Mutations in a minibinder against an SMI1/KNR4 family protein

The starting design was a helical minibinder of 85 residues that lay across the strands and adjoining loops of its target, a bacterial SMI1/KNR4 family protein. All structures and effects described here were computed, and none was measured in an experiment.

Target sequence: MTLTTEEMGDMPAVDAATLEEVLSSDSFGKFAVLSKSSKSFIQAGSDWQPGPACEAFIDTHGSDPWVLEYRERGRQFRAVGLVTLDQVQAAFRSYLSGRADWRTGFTWGKIEV

Starting design: MTVEELKEEILRAAELLLRKQEEAKRRYPGIDPSGAAARYLFMLEALLRAAEYAQRVREAEKILRRVRALISGFEREVEEIARAQ

The predicted pose of the binder on its target:
Amino acid sequence: MTLTTEEMGDMPAVDAATLEEVLSSDSFGKFAVLSKSSKSFIQAGSDWQPGPACEAFIDTHGSDPWVLEYRERGRQFRAVGLVTLDQVQAAFRSYLSGRADWRTGFTWGKIEV
Amino acid sequence: MTVEELKEEILRAAELLLRKQEEAKRRYPGIDPSGAAARYLFMLEALLRAAEYAQRVREAEKILRRVRALISGFEREVEEIARAQ
Repeated sequence: MTLTTEEMGDMPAVDAATLEEVLSSDSFGKFAVLSKSSKSFIQAGSDWQPGPACEAFIDTHGSDPWVLEYRERGRQFRAVGLVTLDQVQAAFRSYLSGRADWRTGFTWGKIEV
Repeated sequence: MTVEELKEEILRAAELLLRKQEEAKRRYPGIDPSGAAARYLFMLEALLRAAEYAQRVREAEKILRRVRALISGFEREVEEIARAQ
């Protein structure tokens, strides 16, 4: 699987240790994508913006807000609500290992792209 | 440049990416770049949100360099998908 981030570009054949190191802070930039192929992936994008809603999220969760999505079998899904960086890390770790924790750890809504 | 001008540039890049997707389908009959397009549009969307706090010319220039790199990356991925079919 390839890990792609804003600050570090493409990291082919990424392993769990590298994934954990890269995602341990937001120094990787505004997005991260973990791809099996061009058709199957999980992705996170920063939703940090100035304003009271973002401030409330940070105060409540101790993390900047993130959008989390996946694509599979021609369908794309977004996690309902915003997620923390820790949740992104857990989802990506689960996805890389082939475990299903990322599927059951969120409520997914289908989106049209 | 202003925040509004930077955001307009990113929106133009998203439009360009969609046009390149349509061109790819014409150039390579049977190709399905929709997954790649969805990924690169997501990355552009993240940069669009980041544009809200680009307060200096240097920061805006960094974002624009990332935007150009994403367009080039999409073009490269289209060619990789075409080679695989």

The binder's second helix supplied most of the interface. Its Phe42 rested on target Gln43, Ala44, Gly45, Val67 and Glu69, while its Met43, Ala46 and Leu47 gathered around target Phe31. To either side, binder Arg39 lay over target Val33 and Phe41, and binder Arg49 paired with target Asp47. From the third helix, Lys62 and Arg66 reached the target's acidic loop at Glu6 and Glu7. Each variant was built on and compared with the baseline, meaning the best design so far, which at first was the starting design.

The first variant had valine in place of Tyr53 and lysine in place of Arg76, and predicted binding was essentially unchanged. Valine met target Trp48 and Pro50 as the tyrosine had, suggesting that this spot on the second helix did not require an aromatic ring. Position 76, in the third helix, had no lasting contact with the target in either form.

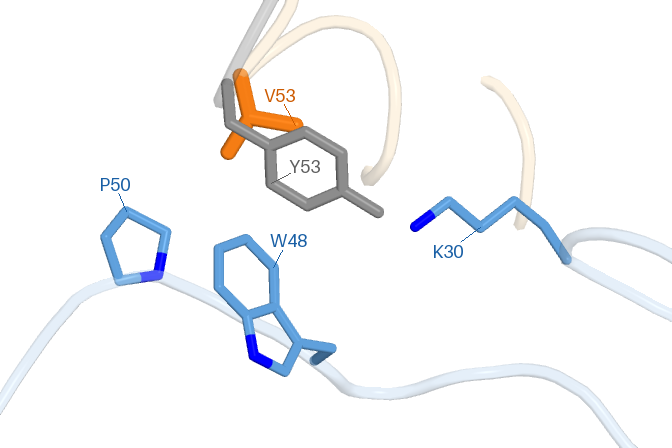
Valine in place of binder Tyr53 near target Trp48 and Pro50, with the old side chain gray, the new one orange and target residues blue. Dashes in these pictures mark polar contacts in a single prediction; the text goes by what most predictions agree on, which may be fewer bonds.

Valine in place of Glu45, with lysine in place of Tyr53, also left predicted binding about level. Binder Glu45 had only grazed target Arg78, so little was given up there. The lysine stayed against target Trp48 but no longer reached Pro50, and it brought a positive charge near target Lys30. Binder Glu52 picked up the proline contact, which may have compensated. Neither of these first variants was kept.

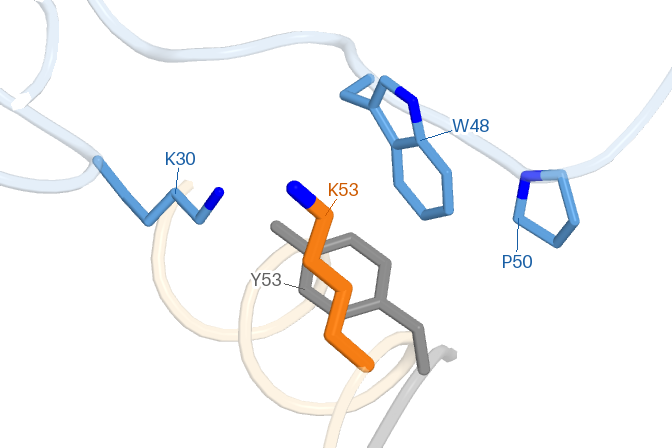
Lysine in place of binder Tyr53, with target Lys30, Trp48 and Pro50.

Proline in place of Arg76 reduced predicted binding. Neither residue held a steady contact with the target, but proline lacks a backbone amide hydrogen and tends to bend helices. A disturbed third helix was therefore a plausible cause.

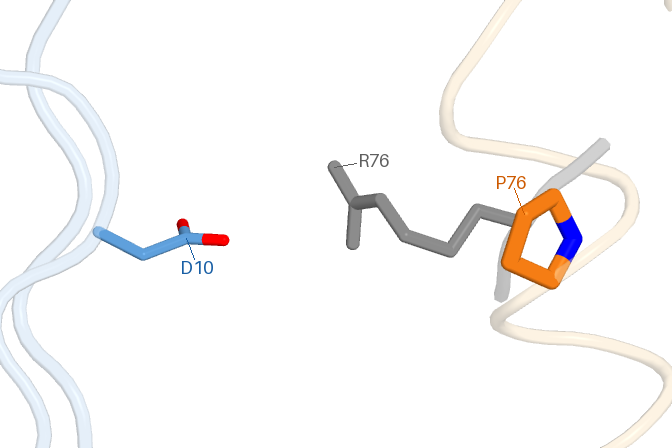
Proline in place of binder Arg76, with target Asp10.

With valine in place of Met43 and aspartate in place of Leu70, predicted binding was greatly reduced. Both original residues had touched target Phe31. The shorter valine still did so but fell short of target Val33, while the aspartate and binder Leu47 both lost contact with the ring. The pair probably opened up the hydrophobic cluster, though their shares could not be separated.

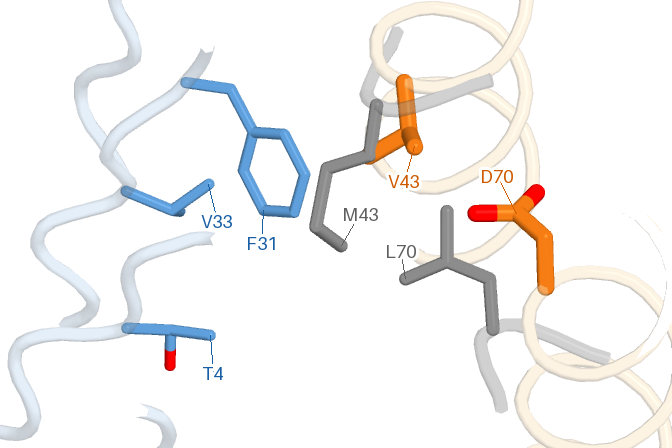
Valine in place of binder Met43 and aspartate in place of Leu70, with target Thr4, Phe31 and Val33.

Glutamine in place of Phe42, together with tyrosine in place of Met43, sharply reduced predicted binding. The variant could not be placed reliably on the target, so its contacts were unknown. It may have suffered from losing the flat ring that lay on the target's strands, from crowding a rigid ring against target Phe31 and Val33, or from both.

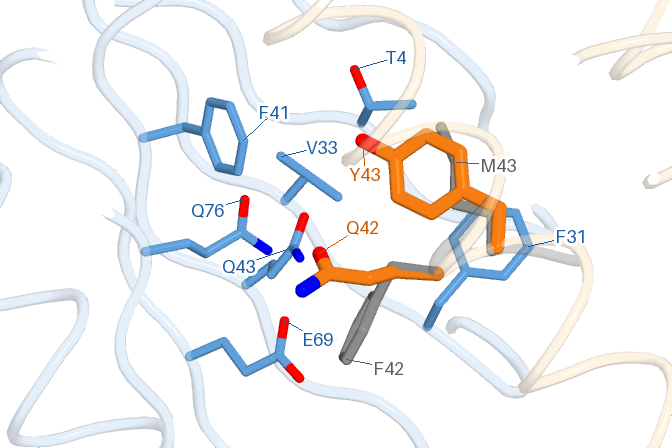
Glutamine in place of binder Phe42 and tyrosine in place of Met43, laid onto the earlier design's pose beside target Phe31, Val33, Gln43 and Glu69.

Glutamate in place of Ile31 lowered predicted binding. This position, at the start of the second helix, had no stable target contact before or after. Farther away, binder Leu70 lost target Phe31 and binder Ile81 lost target Ser38, but the contacts gave no clear explanation.

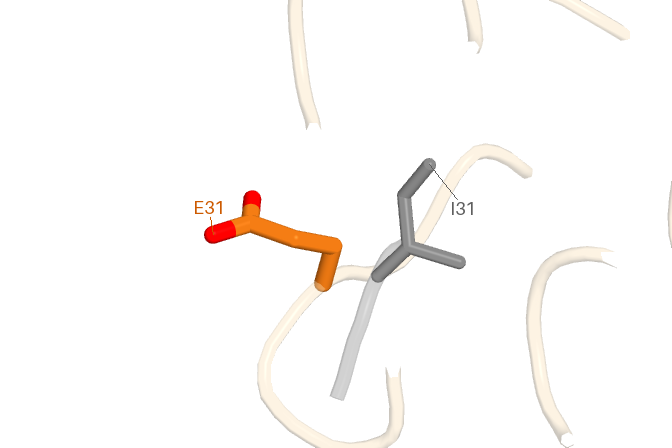
Glutamate in place of binder Ile31, with no target residue close enough to be drawn.

When aspartate stood in place of Arg39, predicted binding was greatly reduced, and no dependable bound arrangement emerged. Arginine has a long hydrocarbon stem and a flat charged tip, both suited to lying over target Val33 and Phe41. A short, negatively charged side chain probably could not cover that nonpolar surface.

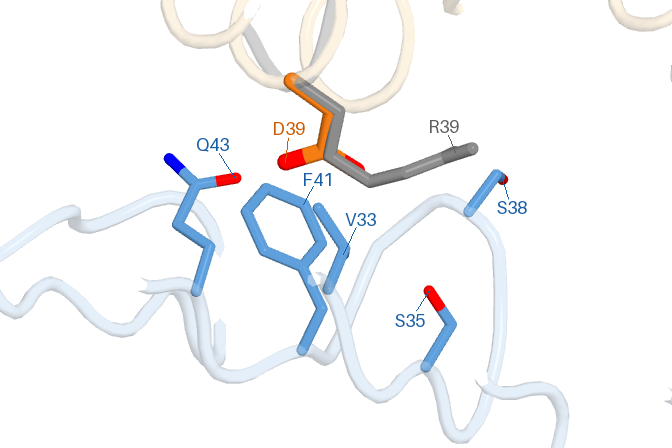
Aspartate in place of binder Arg39, laid onto the earlier design's pose near target Val33, Ser38 and Phe41.

Glutamate in place of Met43 caused a large reduction in predicted binding. It remained against target Phe31 but lost Val33, and binder Ala46 parted from target Lys30. This single mutation showed that position 43 mattered by itself, probably because a carboxylate is costly to bury where flexible, nonpolar methionine had spanned two hydrophobic residues.

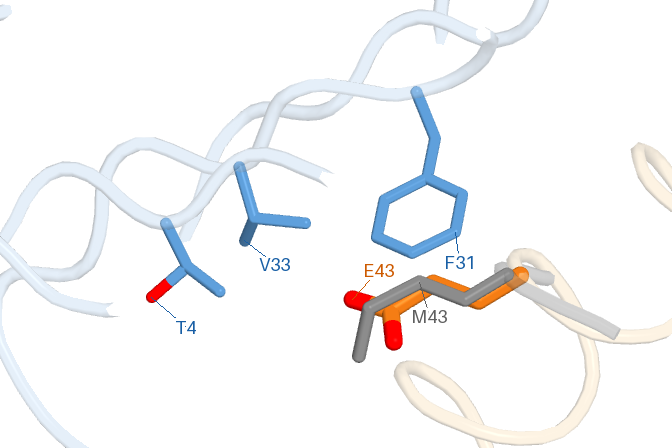
Glutamate in place of binder Met43, with target Thr4, Phe31 and Val33.

Serine in place of Arg66 improved predicted binding. The arginine's salt bridges to target Glu6 and Glu7 gave way to a hydrogen bond with Glu6, which stayed in close contact. Elsewhere, binder Asp32 now met target Lys39 and binder Leu47 met target Lys30. Removing the long side chain from the third helix may have let the binder settle more favorably. This variant became the baseline.

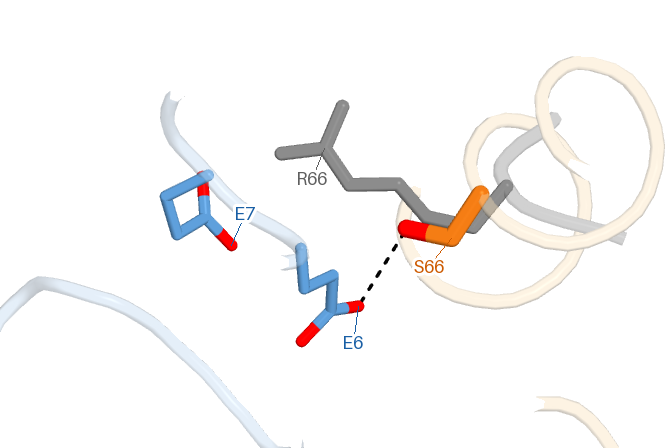
Serine in place of binder Arg66, with target Glu6 and Glu7.

Glutamates in place of both Ile31 and Asp32 improved predicted binding further. Both lay against target Lys39, and binder Glu32 formed a salt bridge with it that the shorter aspartate had not. Binder Arg39 also gained a hydrogen bond to the backbone of target Ser38, although binder Ser34 lost its bond to target Arg71. Since Glu31 alone had been unfavorable earlier, the extra reach at position 32 was a plausible explanation, but that mutation was never tested alone. Both glutamates joined Ser66 in the baseline.

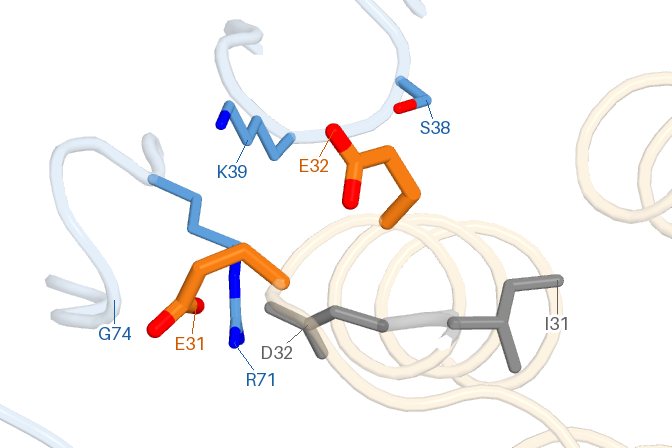
Glutamates in place of binder Ile31 and Asp32, with target Ser38, Lys39, Arg71 and Gly74.

Predicted binding was about the same with glutamate in place of Ser34 and alanine in place of Gly35. The glutamate only brushed target Arg71, like the serine before it, while the alanine's methyl group made firmer contact with target Lys39 and Arg71. Neighboring contacts were both gained and lost, with no clear net benefit, and the baseline was retained.

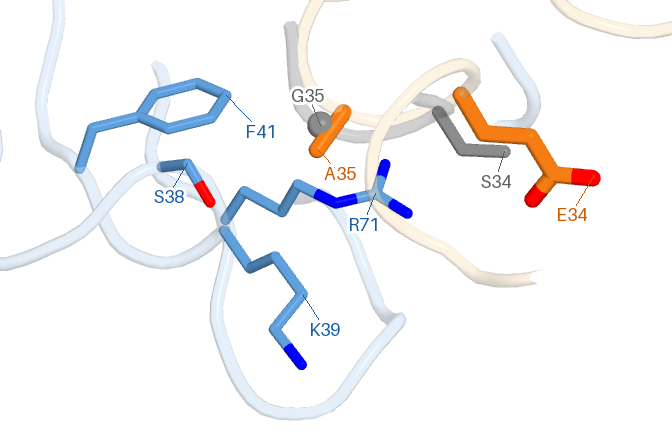
Glutamate in place of binder Ser34 and alanine in place of Gly35, with target Lys39, Phe41 and Arg71.

Methionine in place of Arg39, combined with histidine in place of Ser66, reduced predicted binding. Methionine still covered target Val33, Ser38 and Phe41 but could not donate the hydrogen bond to the Ser38 backbone. Histidine preserved the hydrogen bond to target Glu6, although binder Lys62 lost a salt bridge it had by then formed with that residue. Either missing polar interaction could have contributed.

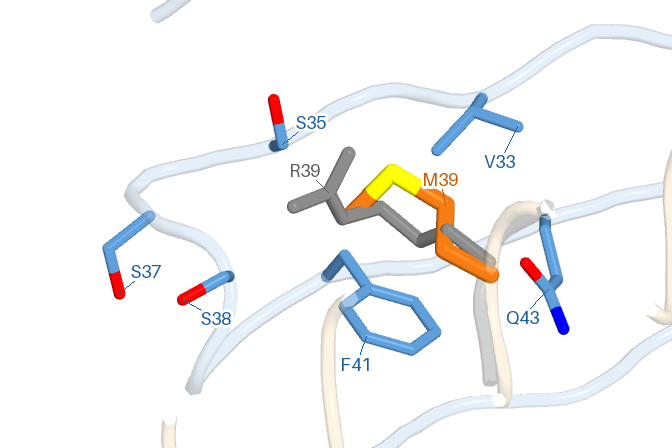
Methionine in place of binder Arg39, with target Val33, Ser38 and Phe41.

A variant with aspartate in place of Glu32 and glutamate in place of Ala50 showed greatly reduced predicted binding. Shortening residue 32 removed its salt bridge to target Lys39. Binder Glu50 still touched target Lys30 but also came near target Glu6, where like charges probably repelled. Binder Phe42 lost its contact with target Val67 as well, so the disturbance reached the center of the interface.

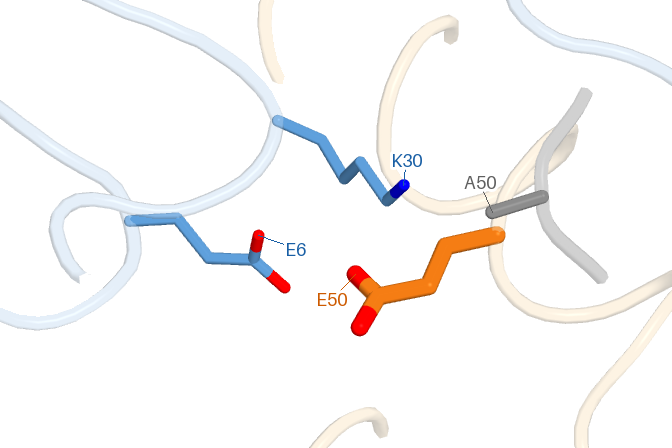
Glutamate in place of binder Ala50, with target Glu6 and Lys30.

Alanine in place of Glu32 and tyrosine in place of Phe42 together reduced predicted binding by a wide margin. Alanine gave up the salt bridge to target Lys39. Tyrosine kept most of the ring's contacts and formed hydrogen bonds to the backbone of target Gly45 and Val67, but no longer nestled against Val67. The new bonds apparently did not repay the lost charge pair, the burial of a hydroxyl group, or both.

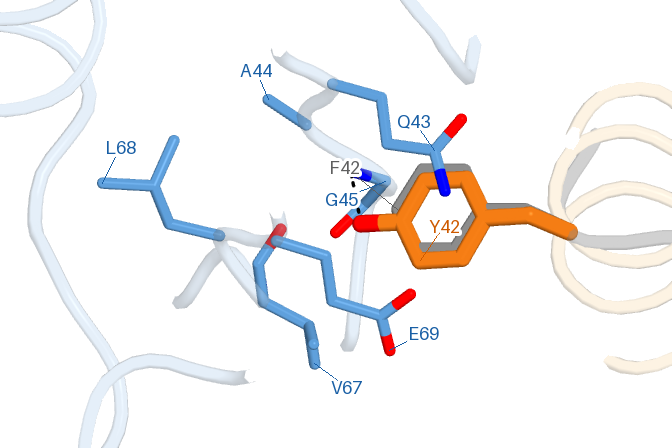
Tyrosine in place of binder Phe42, with target Gln43, Gly45, Val67 and Glu69.

With lysine in place of Leu47 and asparagine in place of Lys62, predicted binding fell steeply. The new lysine formed a salt bridge with target Glu6 but abandoned the leucine's contacts with target Lys30 and Phe31. Asparagine lost the salt bridges to target Glu6 and Glu7, and binder Met43 slipped off target Val33. The new charge pair seemed a poor trade for weakening both the hydrophobic cluster and the hold on the acidic loop.

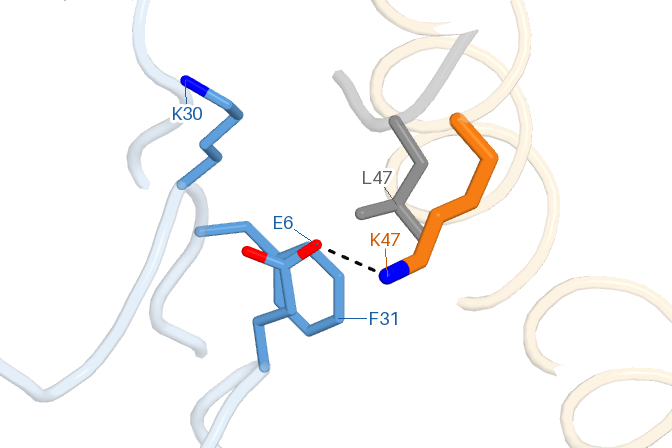
Lysine in place of binder Leu47, with target Glu6, Lys30 and Phe31.

Methionine in place of Glu31, along with serine in place of Arg49, reduced predicted binding. Methionine did not maintain contact with target Lys39, and binder Glu32 lost its salt bridge there. Serine only skimmed target Trp48, whereas arginine had paired with target Asp47 and hydrogen bonded to the backbone of target Ser46. Polar anchors were thus lost toward both ends of the second helix, and either loss might explain the result.

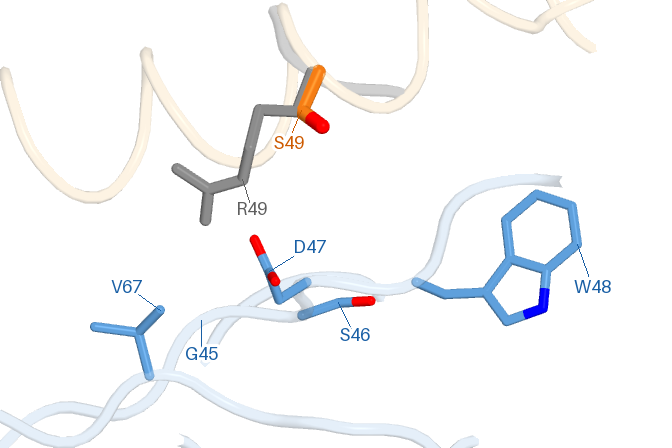
Serine in place of binder Arg49, with target Ser46, Asp47 and Trp48.

The best design overall carried glutamates in place of Ile31 and Asp32 and serine in place of Arg66. Its predicted binding was greatly improved over the starting design, and its interface was modelled with confidence.

Final design: MTVEELKEEILRAAELLLRKQEEAKRRYPGEEPSGAAARYLFMLEALLRAAEYAQRVREAEKILRSVRALISGFEREVEEIARAQ

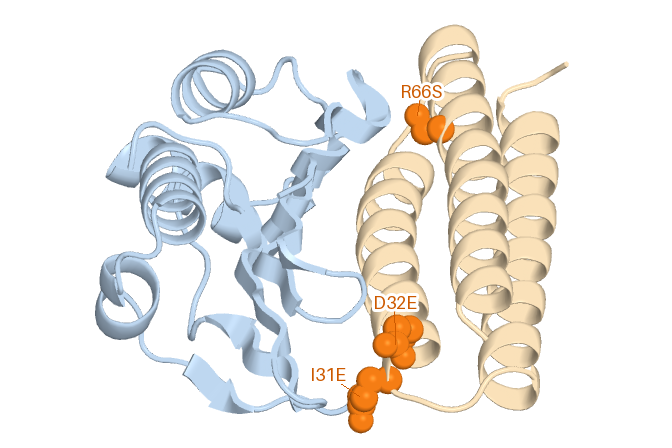
The whole final complex, with the target pale blue, the binder pale orange and the side chains that differ from the start as orange spheres.

For this target, the predictions favored a nonpolar center on the binder's second helix: phenylalanine at 42 against the strands, with methionine at 43 and leucine at 47 around target Phe31, supported by Leu70 from the third helix. Flanking that center, they favored arginine at binder position 39, which combined nonpolar cover with a backbone hydrogen bond, and arginine at 49, facing target Asp47. At the edges, the preferred binder had glutamates at 31 and 32 together beside target Lys39, and lysine at 62 with serine at 66 beside the acidic loop. Several of these preferences rested on paired mutations and were correspondingly less certain.

Binder positions 34, 35, 45 and 53 tolerated the substitutions tried. The predictions argued against acidic residues at 39 or 43 and proline within the third helix. On the evidence of pairs, they also disfavored polar groups at 42 and charges at 47, 50 or 70. An added hydrogen bond or salt bridge was no assurance of better predicted binding when existing contacts were lost along with it.